The target is the autoproteolytic subunit of DNA polymerase V, the error-prone translesion polymerase of Pseudomonadota, and the sequence may cover only one domain of it. The binder is a 124-residue nanobody, numbered sequentially along the chain rather than by an antibody scheme.

Target sequence: MVQGTVRAGFPSPADDFSVKRHDLNELLITHPSATFFWRVRGTSMLAAGIADGDILVVNRALVPHHGDIVVAEVDNDFTVKYLHKRAGRVKLRAADPTFPDIVFEDAEAQRLVVVGVVTSTIKRFR

Starting nanobody: QVQLQESGGGLEQAGDSLRLSCAASGLTGGLEPSGWFRQAPGKEREFVAYIIWSRGSTYYTNSVKGRFTISRDNAKNTVYLQMNSLKPEDTAVYYCARSLFYGTFKSEEDYDYWGQGTQVTVSS

Folding the sequences together gives this model.
Amino acid sequence: MVQGTVRAGFPSPADDFSVKRHDLNELLITHPSATFFWRVRGTSMLAAGIADGDILVVNRALVPHHGDIVVAEVDNDFTVKYLHKRAGRVKLRAADPTFPDIVFEDAEAQRLVVVGVVTSTIKRFR
Amino acid sequence: QVQLQESGGGLEQAGDSLRLSCAASGLTGGLEPSGWFRQAPGKEREFVAYIIWSRGSTYYTNSVKGRFTISRDNAKNTVYLQMNSLKPEDTAVYYCARSLFYGTFKSEEDYDYWGQGTQVTVSS
């Protein structure tokens, strides 16, 4: 059984505080059956705040648009990049301009499979 | 605690087939990404195959493509490696592995849990 995330919530503070309890699943996950967690390898997206070892929240139910950060499969390898999709042209672009763009011509468009749209990154320090 | 146990290793002759099994126990919810690695004598452990989804996002290292098939049985929480047309070069200790997260799966550091290994020996 694919169980998305186990519901988690912060304990409510004592009576001295009027703080709404937050369920992290509600904050991060809009489509539980289409959401998964992706471990980042590499540094091409560091300027976007995505570091090696971060965990991405990835939503497969969203239609990818220009400017989204996506997890994509290209020639059986996975990568995390900006999706550039305008003027009939599709590219994957790193946040770091020293990395080359990955460009897809019309005949090569089937090399690209967008796995899902990245909606959040989770940094773990422990 | 998640534990992985390989079974099905043994001695085979070149051209034979063998199926390895990797059963998981413990708290295993969400542990769908699975892989097989192998370590030949005197060599570093190398990637063999992975399966990400029950229906077949699979990938194989070039030396086993067309001969080996990774599969899974979700009801038994077990991953299999069917090894056909065995060659002496396939002699190794085979390890199964599973990950808490999706991502890349061709490297050892992509996996969080490992089995103890099962020996496969293929003679000429």
């Amino acid at each position: 059984m694919v169980q998305g995330t186990v519901r988690a919530g912060f304990p409510s503070p004592a009576d001295d505080f009027s703080v709404k309890r937050h369920d992290l699943n509600e904050l991060l996950i809009t489509h539980p059956s289409a959401t998964f967690f992706w471990r980042v390898r590499g540094t091409s997206m560091l300027a976007a705040g995505i570091a090696d070892g971060d965990i991405l929240v990835v939503n497969r139910a969203l239609v990818p648009h220009h400017g989204d950060i996506v997890v994509a499969e290209v020639d059986n390898d996975f990568t995390v990049k900006y999706l550039h999709k305008r003027a009939g042209r599709v590219k994957l672009r790193a946040a770091d301009p020293t990395f080359p763009d990955i460009v897809f011509e019309d005949a090569e468009a089937q090399r690209l499979v967008v796995v899902g749209v990245v909606t959040s990154t989770i940094k773990r320090f422990r | 605690q998640v534990q992985l146990q390989e079974s099905g290793g043994g001695l085979e002759q070149a051209g034979d087939s063998l199926r390895l099994s990797c059963a998981a126990s413990g708290l295993t919810g969400g542990l769908e990404p699975s892989g097989w690695f192998r370590q030949a004598p005197g060599k570093e452990r190398e990637f063999v195959a992975y399966i990400i989804w029950s229906r077949g996002s699979t990938y194989y290292t070039n030396s086993v493509k067309g001969r080996f098939t990774i599969s899974r049985d979700n009801a038994k929480n077990t991953v299999y490696l069917q090894m056909n047309s065995l060659k002496p070069e396939d002699t190794a200790v085979y390890y199964c592995a599973r990950s808490l997260f999706y991502g890349t799966f061709k490297s050892e550091e992509d996996y969080d849990y490992w089995g103890q290994g099962t020996q496969v020996t293929v003679s000429s």

The site lies mostly on strands, which present the target's aromatic F36, F37, W38 and F78, aliphatic I55 and V115, and charged R39, E73 and D77. Loops add R41, N76 and R124. All structures and outcomes here are computational predictions of the interface, not measurements.

The starting nanobody reaches this site mainly through CDR3. Its F101 and Y102 lie along the target's F36 to R39 strand, its K106 pairs with target D77, and its D110 and D112 pair with target R41 and R39. From CDR2, I52 and Y59 rest on target F78 and N76. This design is the initial running best, and each candidate is built on the running best and compared with it.

The first candidate is F101L+G103R, both in CDR3. F101 packs against target F37, R39, I55 and R124, while G103 only grazes target W38, R39 and F78. For this variant, the interface is predicted to be weaker, and no reliable pose emerges. Leucine may fill the ring's space poorly, or the new arginine may crowd and repel target R39.

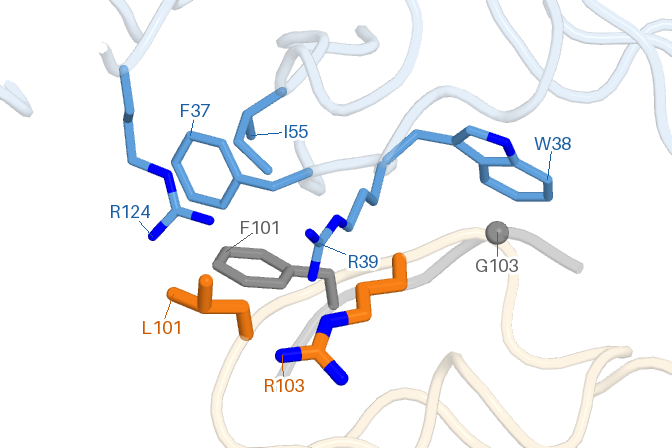
F101L+G103R near target F37, W38, R39, I55 and R124, with old side chains gray, new ones orange and target residues blue. In every panel, a dashed line is a polar contact in that particular model; some don't hold up in repeat predictions, and the text doesn't count them.

In Y59N+D110F, the CDR2 tyrosine being replaced rests on target N76, and the CDR3 aspartate makes a backbone hydrogen bond to target R39 and a salt bridge with R41. Modeling suggests that the binder loses affinity, with its placement left uncertain. Phenylalanine cannot keep the salt bridge and asparagine has less reach than tyrosine, so either could be responsible.

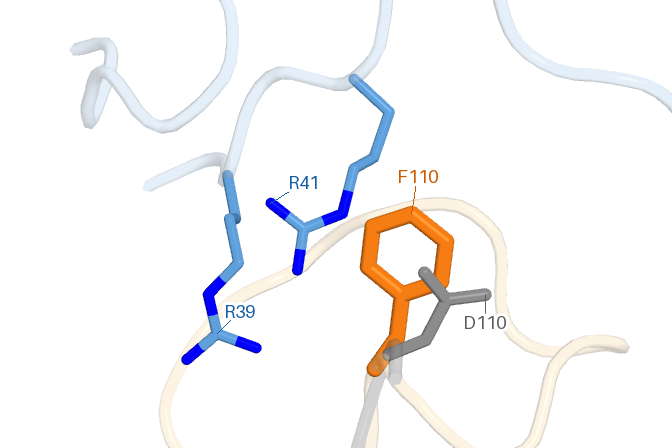
D110F beside target R39 and R41.

Y59T+F101V+Y111L changes the tyrosine on target N76, the ring among target F37, R39, I55 and R124, and a CDR3 tyrosine that just brushes target R39. Given these mutations, the binder is predicted to bind worse. It has no dependable pose, plausibly because three aromatic side chains shrink at once.

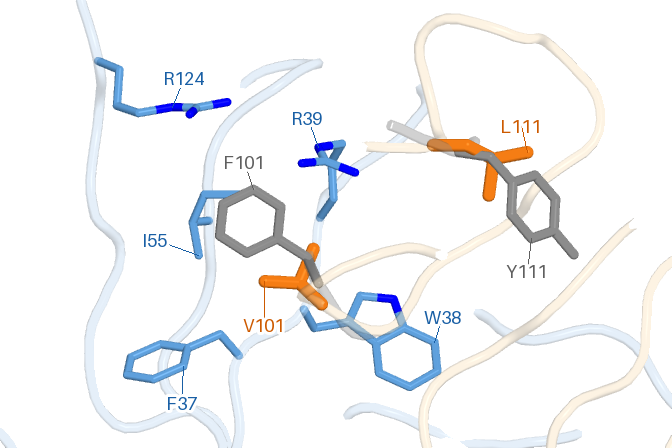
F101V+Y111L with target F37, W38, R39, I55 and R124.

G103E+T104I alters neighbors in CDR3: the glycine skims target W38, R39 and F78, and the threonine lightly touches target R41. With this pair built in, the target is expected to find the binder a looser partner, and the docking is unresolved. An acid near the target's arginines sounds attractive, but position 103 may lack room for a side chain.

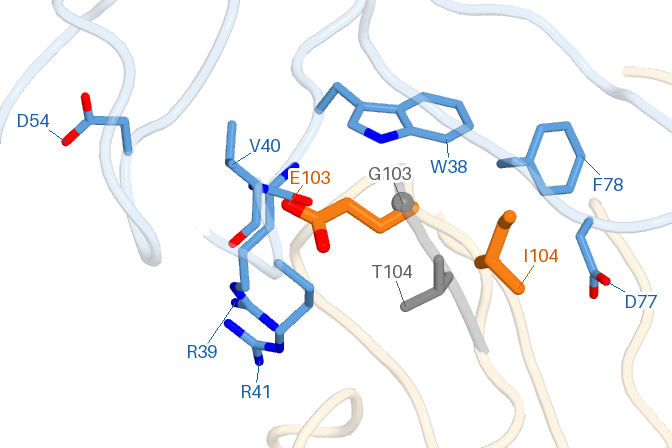
G103E+T104I, overlaid on the earlier pose, near target W38, R39, R41, D77 and F78.

G103L+T104N replaces the same two lightly contacting residues, this time putting the hydrophobic side chain first and the polar one second. The computed verdict is a loss, again without a trustworthy pose. Basic, acidic and hydrophobic replacements of G103 have now all appeared in candidates predicted to be weaker, which hints at a need for glycine's small size or backbone freedom, though none was tried alone.

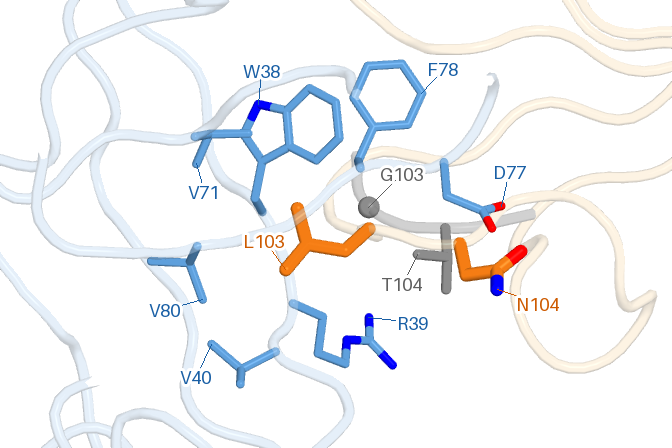
G103L+T104N near target W38, R39, D77 and F78.

R55G+S107K changes a CDR2 arginine and a CDR3 serine, neither in steady contact with the target. For this variant, the interface is predicted to be stronger. The new residues make no steady contact either, so the contacts do not explain the gain. Both mutations are carried into the running best.

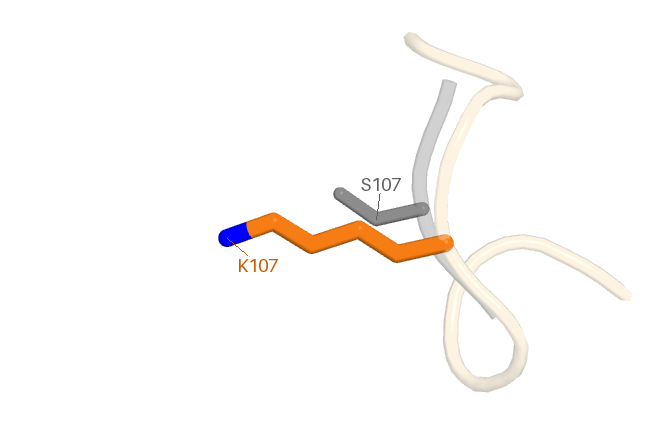
S107K, with no target residue close enough to be drawn.

In I52F+F101E, the isoleucine now only grazes target F78, while the phenylalanine still sits among target F37, R39, I55 and R124. Modeling suggests a large loss of affinity, and the binder cannot be placed with confidence. Although two arginines flank position 101, a carboxylate is probably a poor substitute for a ring against the target's hydrophobic residues. The added bulk at 52 may also contribute.

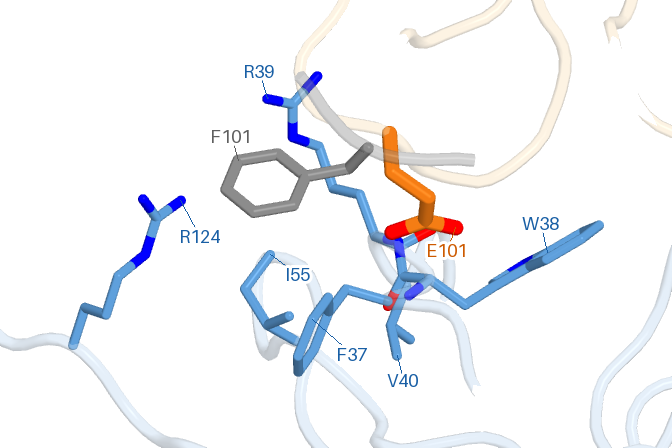
F101E, overlaid on the earlier pose, among target F37, R39, I55 and R124.

T104R+D110Y replaces the threonine that brushes target R41 and the aspartate that bonds to target R39 and R41. Given this pair, the binder is expected to bind worse, and no convincing pose is found. Adding a positive charge while removing a negative one probably suits this arginine-rich patch badly.

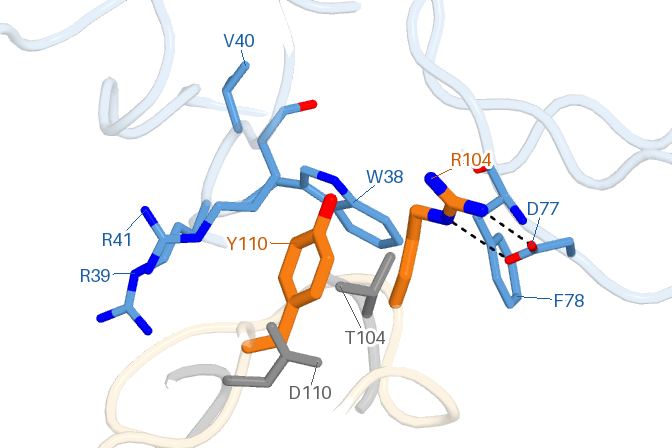
T104R+D110Y near target W38, R39, R41, D77 and F78.

G103L+D110N changes the glycine beside target W38, R39 and F78, along with the aspartate paired with target R41. The target is expected to find this binder a far looser partner, with no settled arrangement between them. Asparagine keeps roughly the shape of aspartate without its charge, so the lost salt bridge is one possible cause, and crowding by leucine is another.

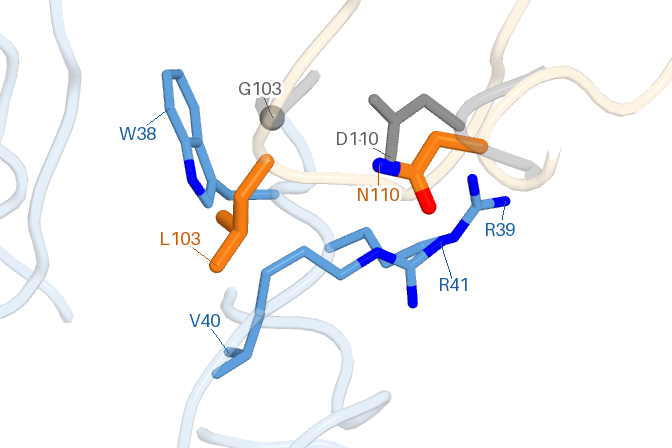
G103L+D110N, overlaid on the earlier pose, near target W38, R39, V40 and R41.

E32Q+T104N+F105G combines a CDR1 mutation with two in CDR3. E32 and F105 have no steady target contact, and T104 skims target R41. The computed verdict is a gain, and all three mutations enter the running best.

The pose shifts, and N104 now lies against target F78. In CDR2, I52 gains packing on target W38, and Y59 hydrogen-bonds to target E73 and settles against N76, while W53 loses a contact with target F36. A glycine at 105 may let the loop reseat, but no single mutation can be credited. T104N also appeared in G103L+T104N, a predicted loss, which casts suspicion on the leucine there, although the backgrounds differ.

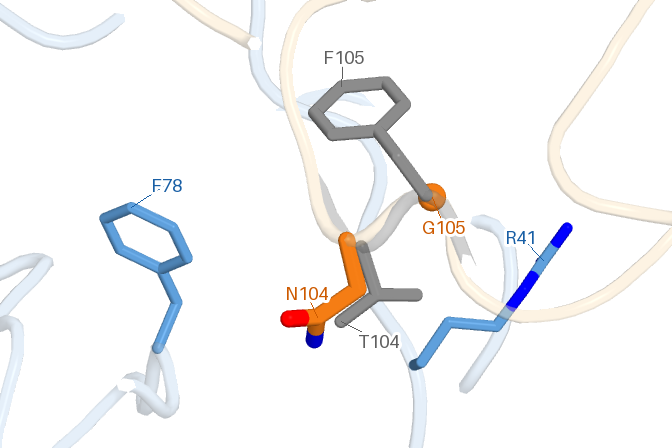
T104N+F105G with target R41 and F78.

S34A+F101S changes a CDR1 serine with no steady target contact and the ring held by target F37, R39, I55 and R124. For this variant, the interface is predicted to be far weaker, and the pose is indeterminate. Serine would leave most of the ring's space empty. Leucine, valine, glutamate and serine at 101 all accompany losses, suggesting that the site wants a broad aromatic side chain.

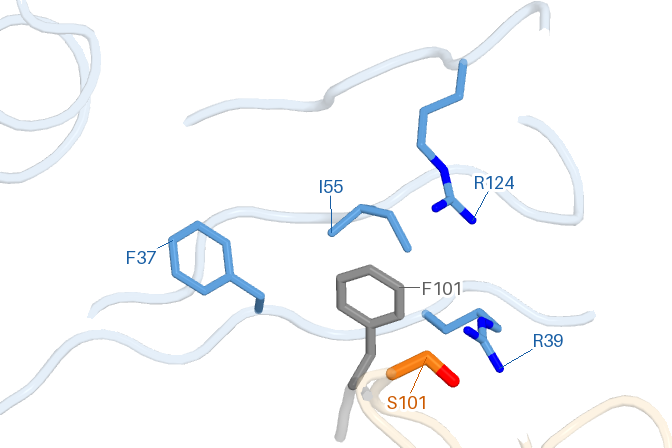
F101S, overlaid on the earlier pose, among target F37, R39, I55 and R124.

Y102L+N104V replaces the asparagine on target F78 and a tyrosine with two roles. Its ring packs against target F36 and W38, and its backbone hydrogen-bonds to the backbone of target F37 and R39. Modeling suggests a large loss of affinity, with no reliable docking. Leucine could in principle keep the backbone bonds, so lost aromatic packing is a likelier cause, perhaps compounded by the branched, nonpolar valine.

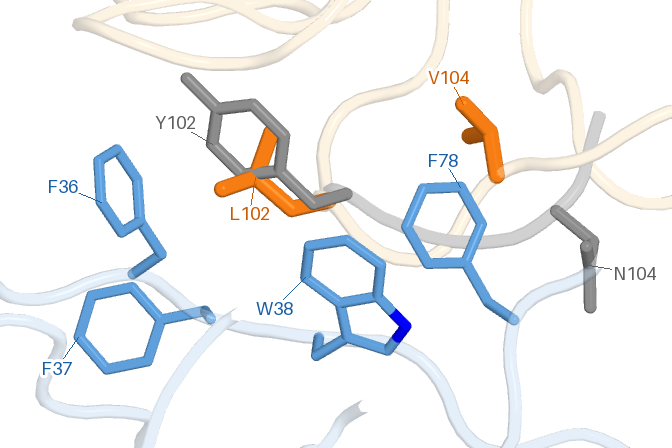
Y102L+N104V with target F36, F37, W38 and F78.

In Y59R+S99E, the tyrosine hydrogen-bonds to target E73 and packs against N76 and F78, while the CDR3 serine just reaches target R39. Given these mutations, the binder is predicted to bind far worse, and its position is uncertain. Both new charges look complementary to nearby target residues, but a flexible arginine may not reproduce the tyrosine's fit, and glutamate may disturb the base of CDR3.

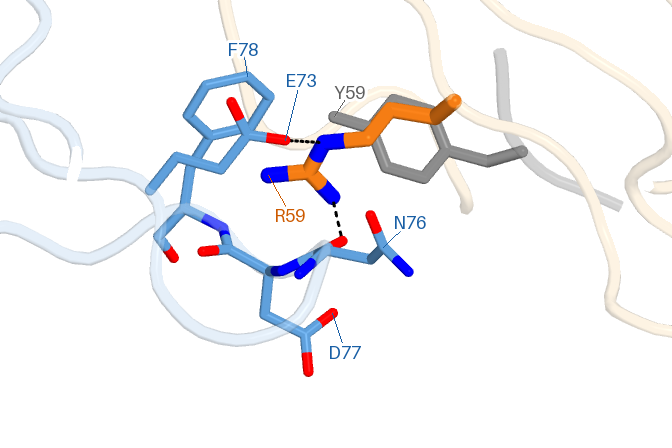
Y59R near target E73, N76, D77 and F78.

Y59H+Y111E changes the same tyrosine on target E73, N76 and F78, plus the one grazing target R39. The target is expected to find this binder a far looser partner, and no credible pose results. Histidine keeps a ring but may be too short to reach target E73. Y111 could also matter by supporting its own loop.

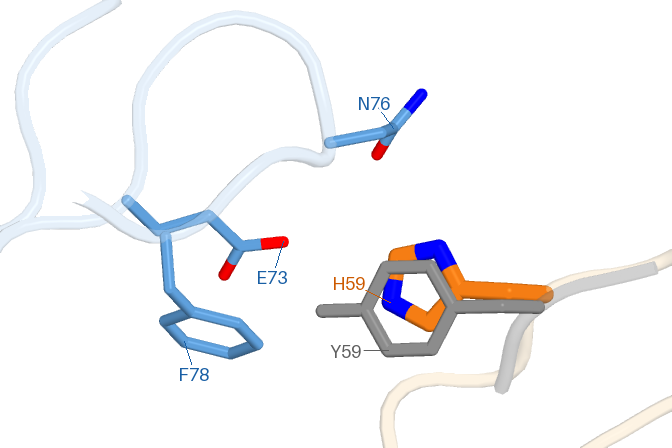
Y59H, overlaid on the earlier pose, with target E73, N76 and F78.

Y59N+G103L+N104Y alters the tyrosine bonded to target E73, the glycine skimming target W38 and R39, and the asparagine on target F78. The computed verdict is a large loss, with the docking unresolved. The candidate probably removes useful CDR2 contacts while overfilling the space beside CDR3.

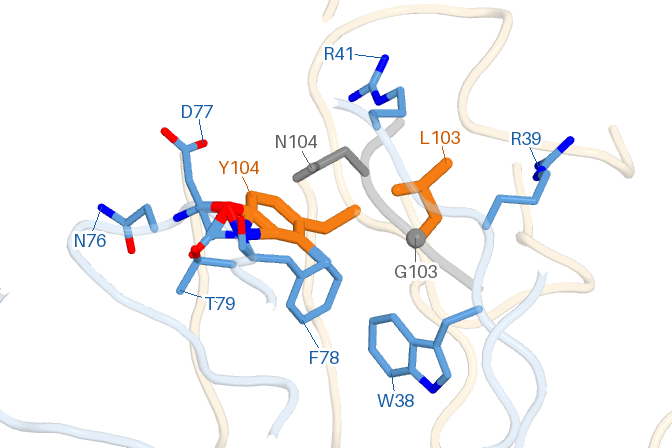
G103L+N104Y near target W38, R39, R41, N76, D77 and F78.

Y102T+D110G replaces the tyrosine lying along target F36 to R39 and the aspartate bonded to target R39 and R41. For this variant, the interface is predicted to be far weaker, with no dependable placement. Neither the aromatic packing nor the salt bridge can survive these substitutions, which likely accounts for the loss.

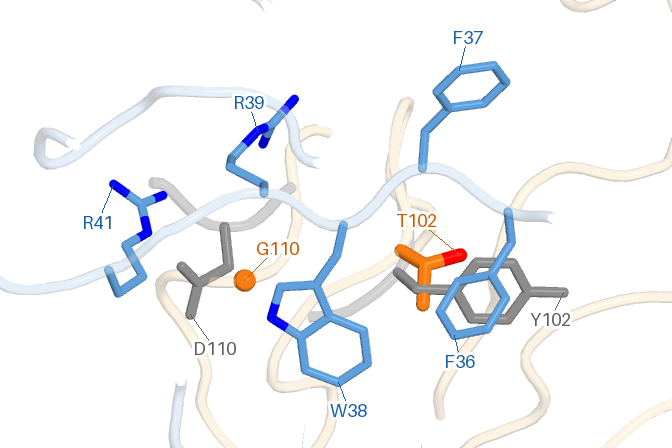
Y102T+D110G with target F36, F37, W38, R39 and R41.

K107T+E109P changes two CDR3 residues: a lysine with no steady target contact and a glutamate whose backbone hydrogen-bonds to target R41. Modeling suggests that the binder gains affinity, and the pair joins the running best. T107 lightly touches target R41, and P109 grazes R39 and R41. Such light contacts explain little, though proline may stiffen the loop in a useful shape.

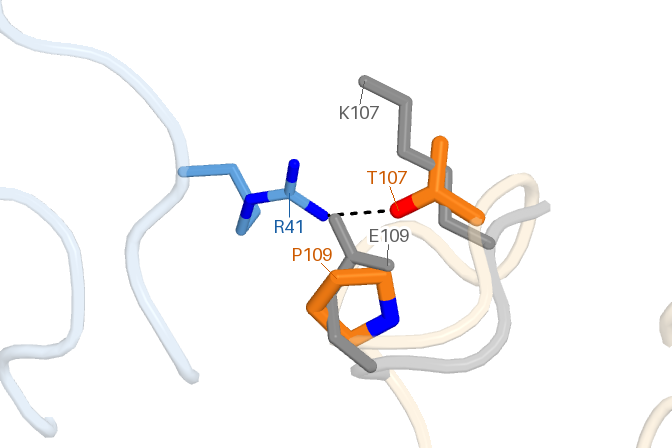
K107T+E109P beside target R41.

L31N+T107K replaces a CDR1 leucine with no steady target contact and the threonine brushing target R41, restoring lysine at 107. Given this pair, the binder is predicted to bind better, and both mutations are kept. Neither new residue touches the target steadily, but W53 in CDR2 gains packing against target V115, so the effect may be indirect. The return to lysine also suggests that threonine was not essential to the previous gain.

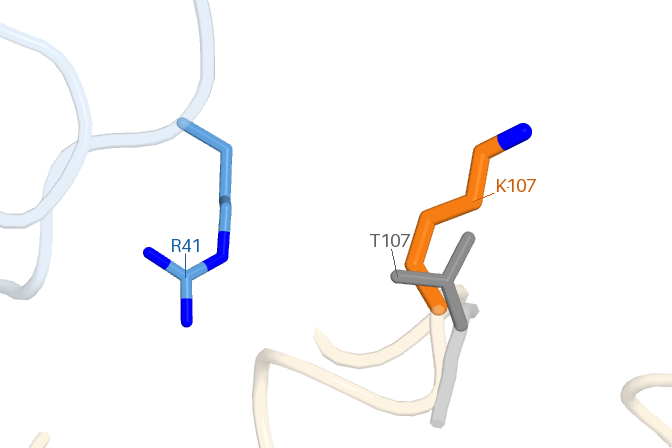
T107K beside target R41.

That candidate is the best overall. It carries L31N, E32Q, R55G, T104N, F105G, S107K and E109P, has a confidently modeled interface, and is predicted to bind far better than the start.

Final nanobody: QVQLQESGGGLEQAGDSLRLSCAASGLTGGNQPSGWFRQAPGKEREFVAYIIWSGGSTYYTNSVKGRFTISRDNAKNTVYLQMNSLKPEDTAVYYCARSLFYGNGKKEPDYDYWGQGTQVTVSS

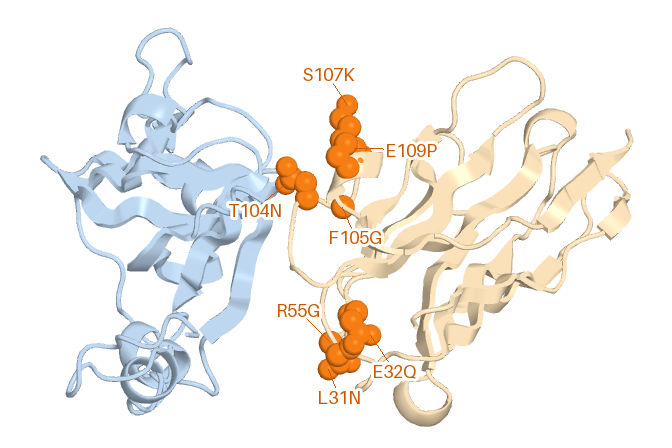
The final complex, with the target pale blue, the binder pale orange and side chains that differ from the start as orange spheres.

The predictions favor an aromatic core on this target. The binder's F101 sits against target R39, I55 and R124, and its Y102 covers target F36 and W38 while pairing backbone to backbone with F37 and R39. CDR2 extends the hydrophobic surface, with I52 on target W38 and F78 and W53 across F36, W38, F78 and V115. Its Y59 supplies a ring for target N76 and F78 and a hydrogen bond to E73.

Around that core, the predictions favor matched charges and backbone bonds. The binder's D110 and D112 meet target R41 and R39, and its K106 pairs with target D77 and hydrogen-bonds to the backbone of N76. Its N104 packs against target F78 and bonds to that residue's backbone, while the backbone of P109 bonds to target R41.

The predictions argue against replacing the binder's Y59, F101 or Y102, removing the acid at 110, or adding a bulky side chain at 103, with the caution that every such mutation was tested alongside others. The predicted gains came from candidates that left those residues intact and changed positions with little or no side-chain contact with the target.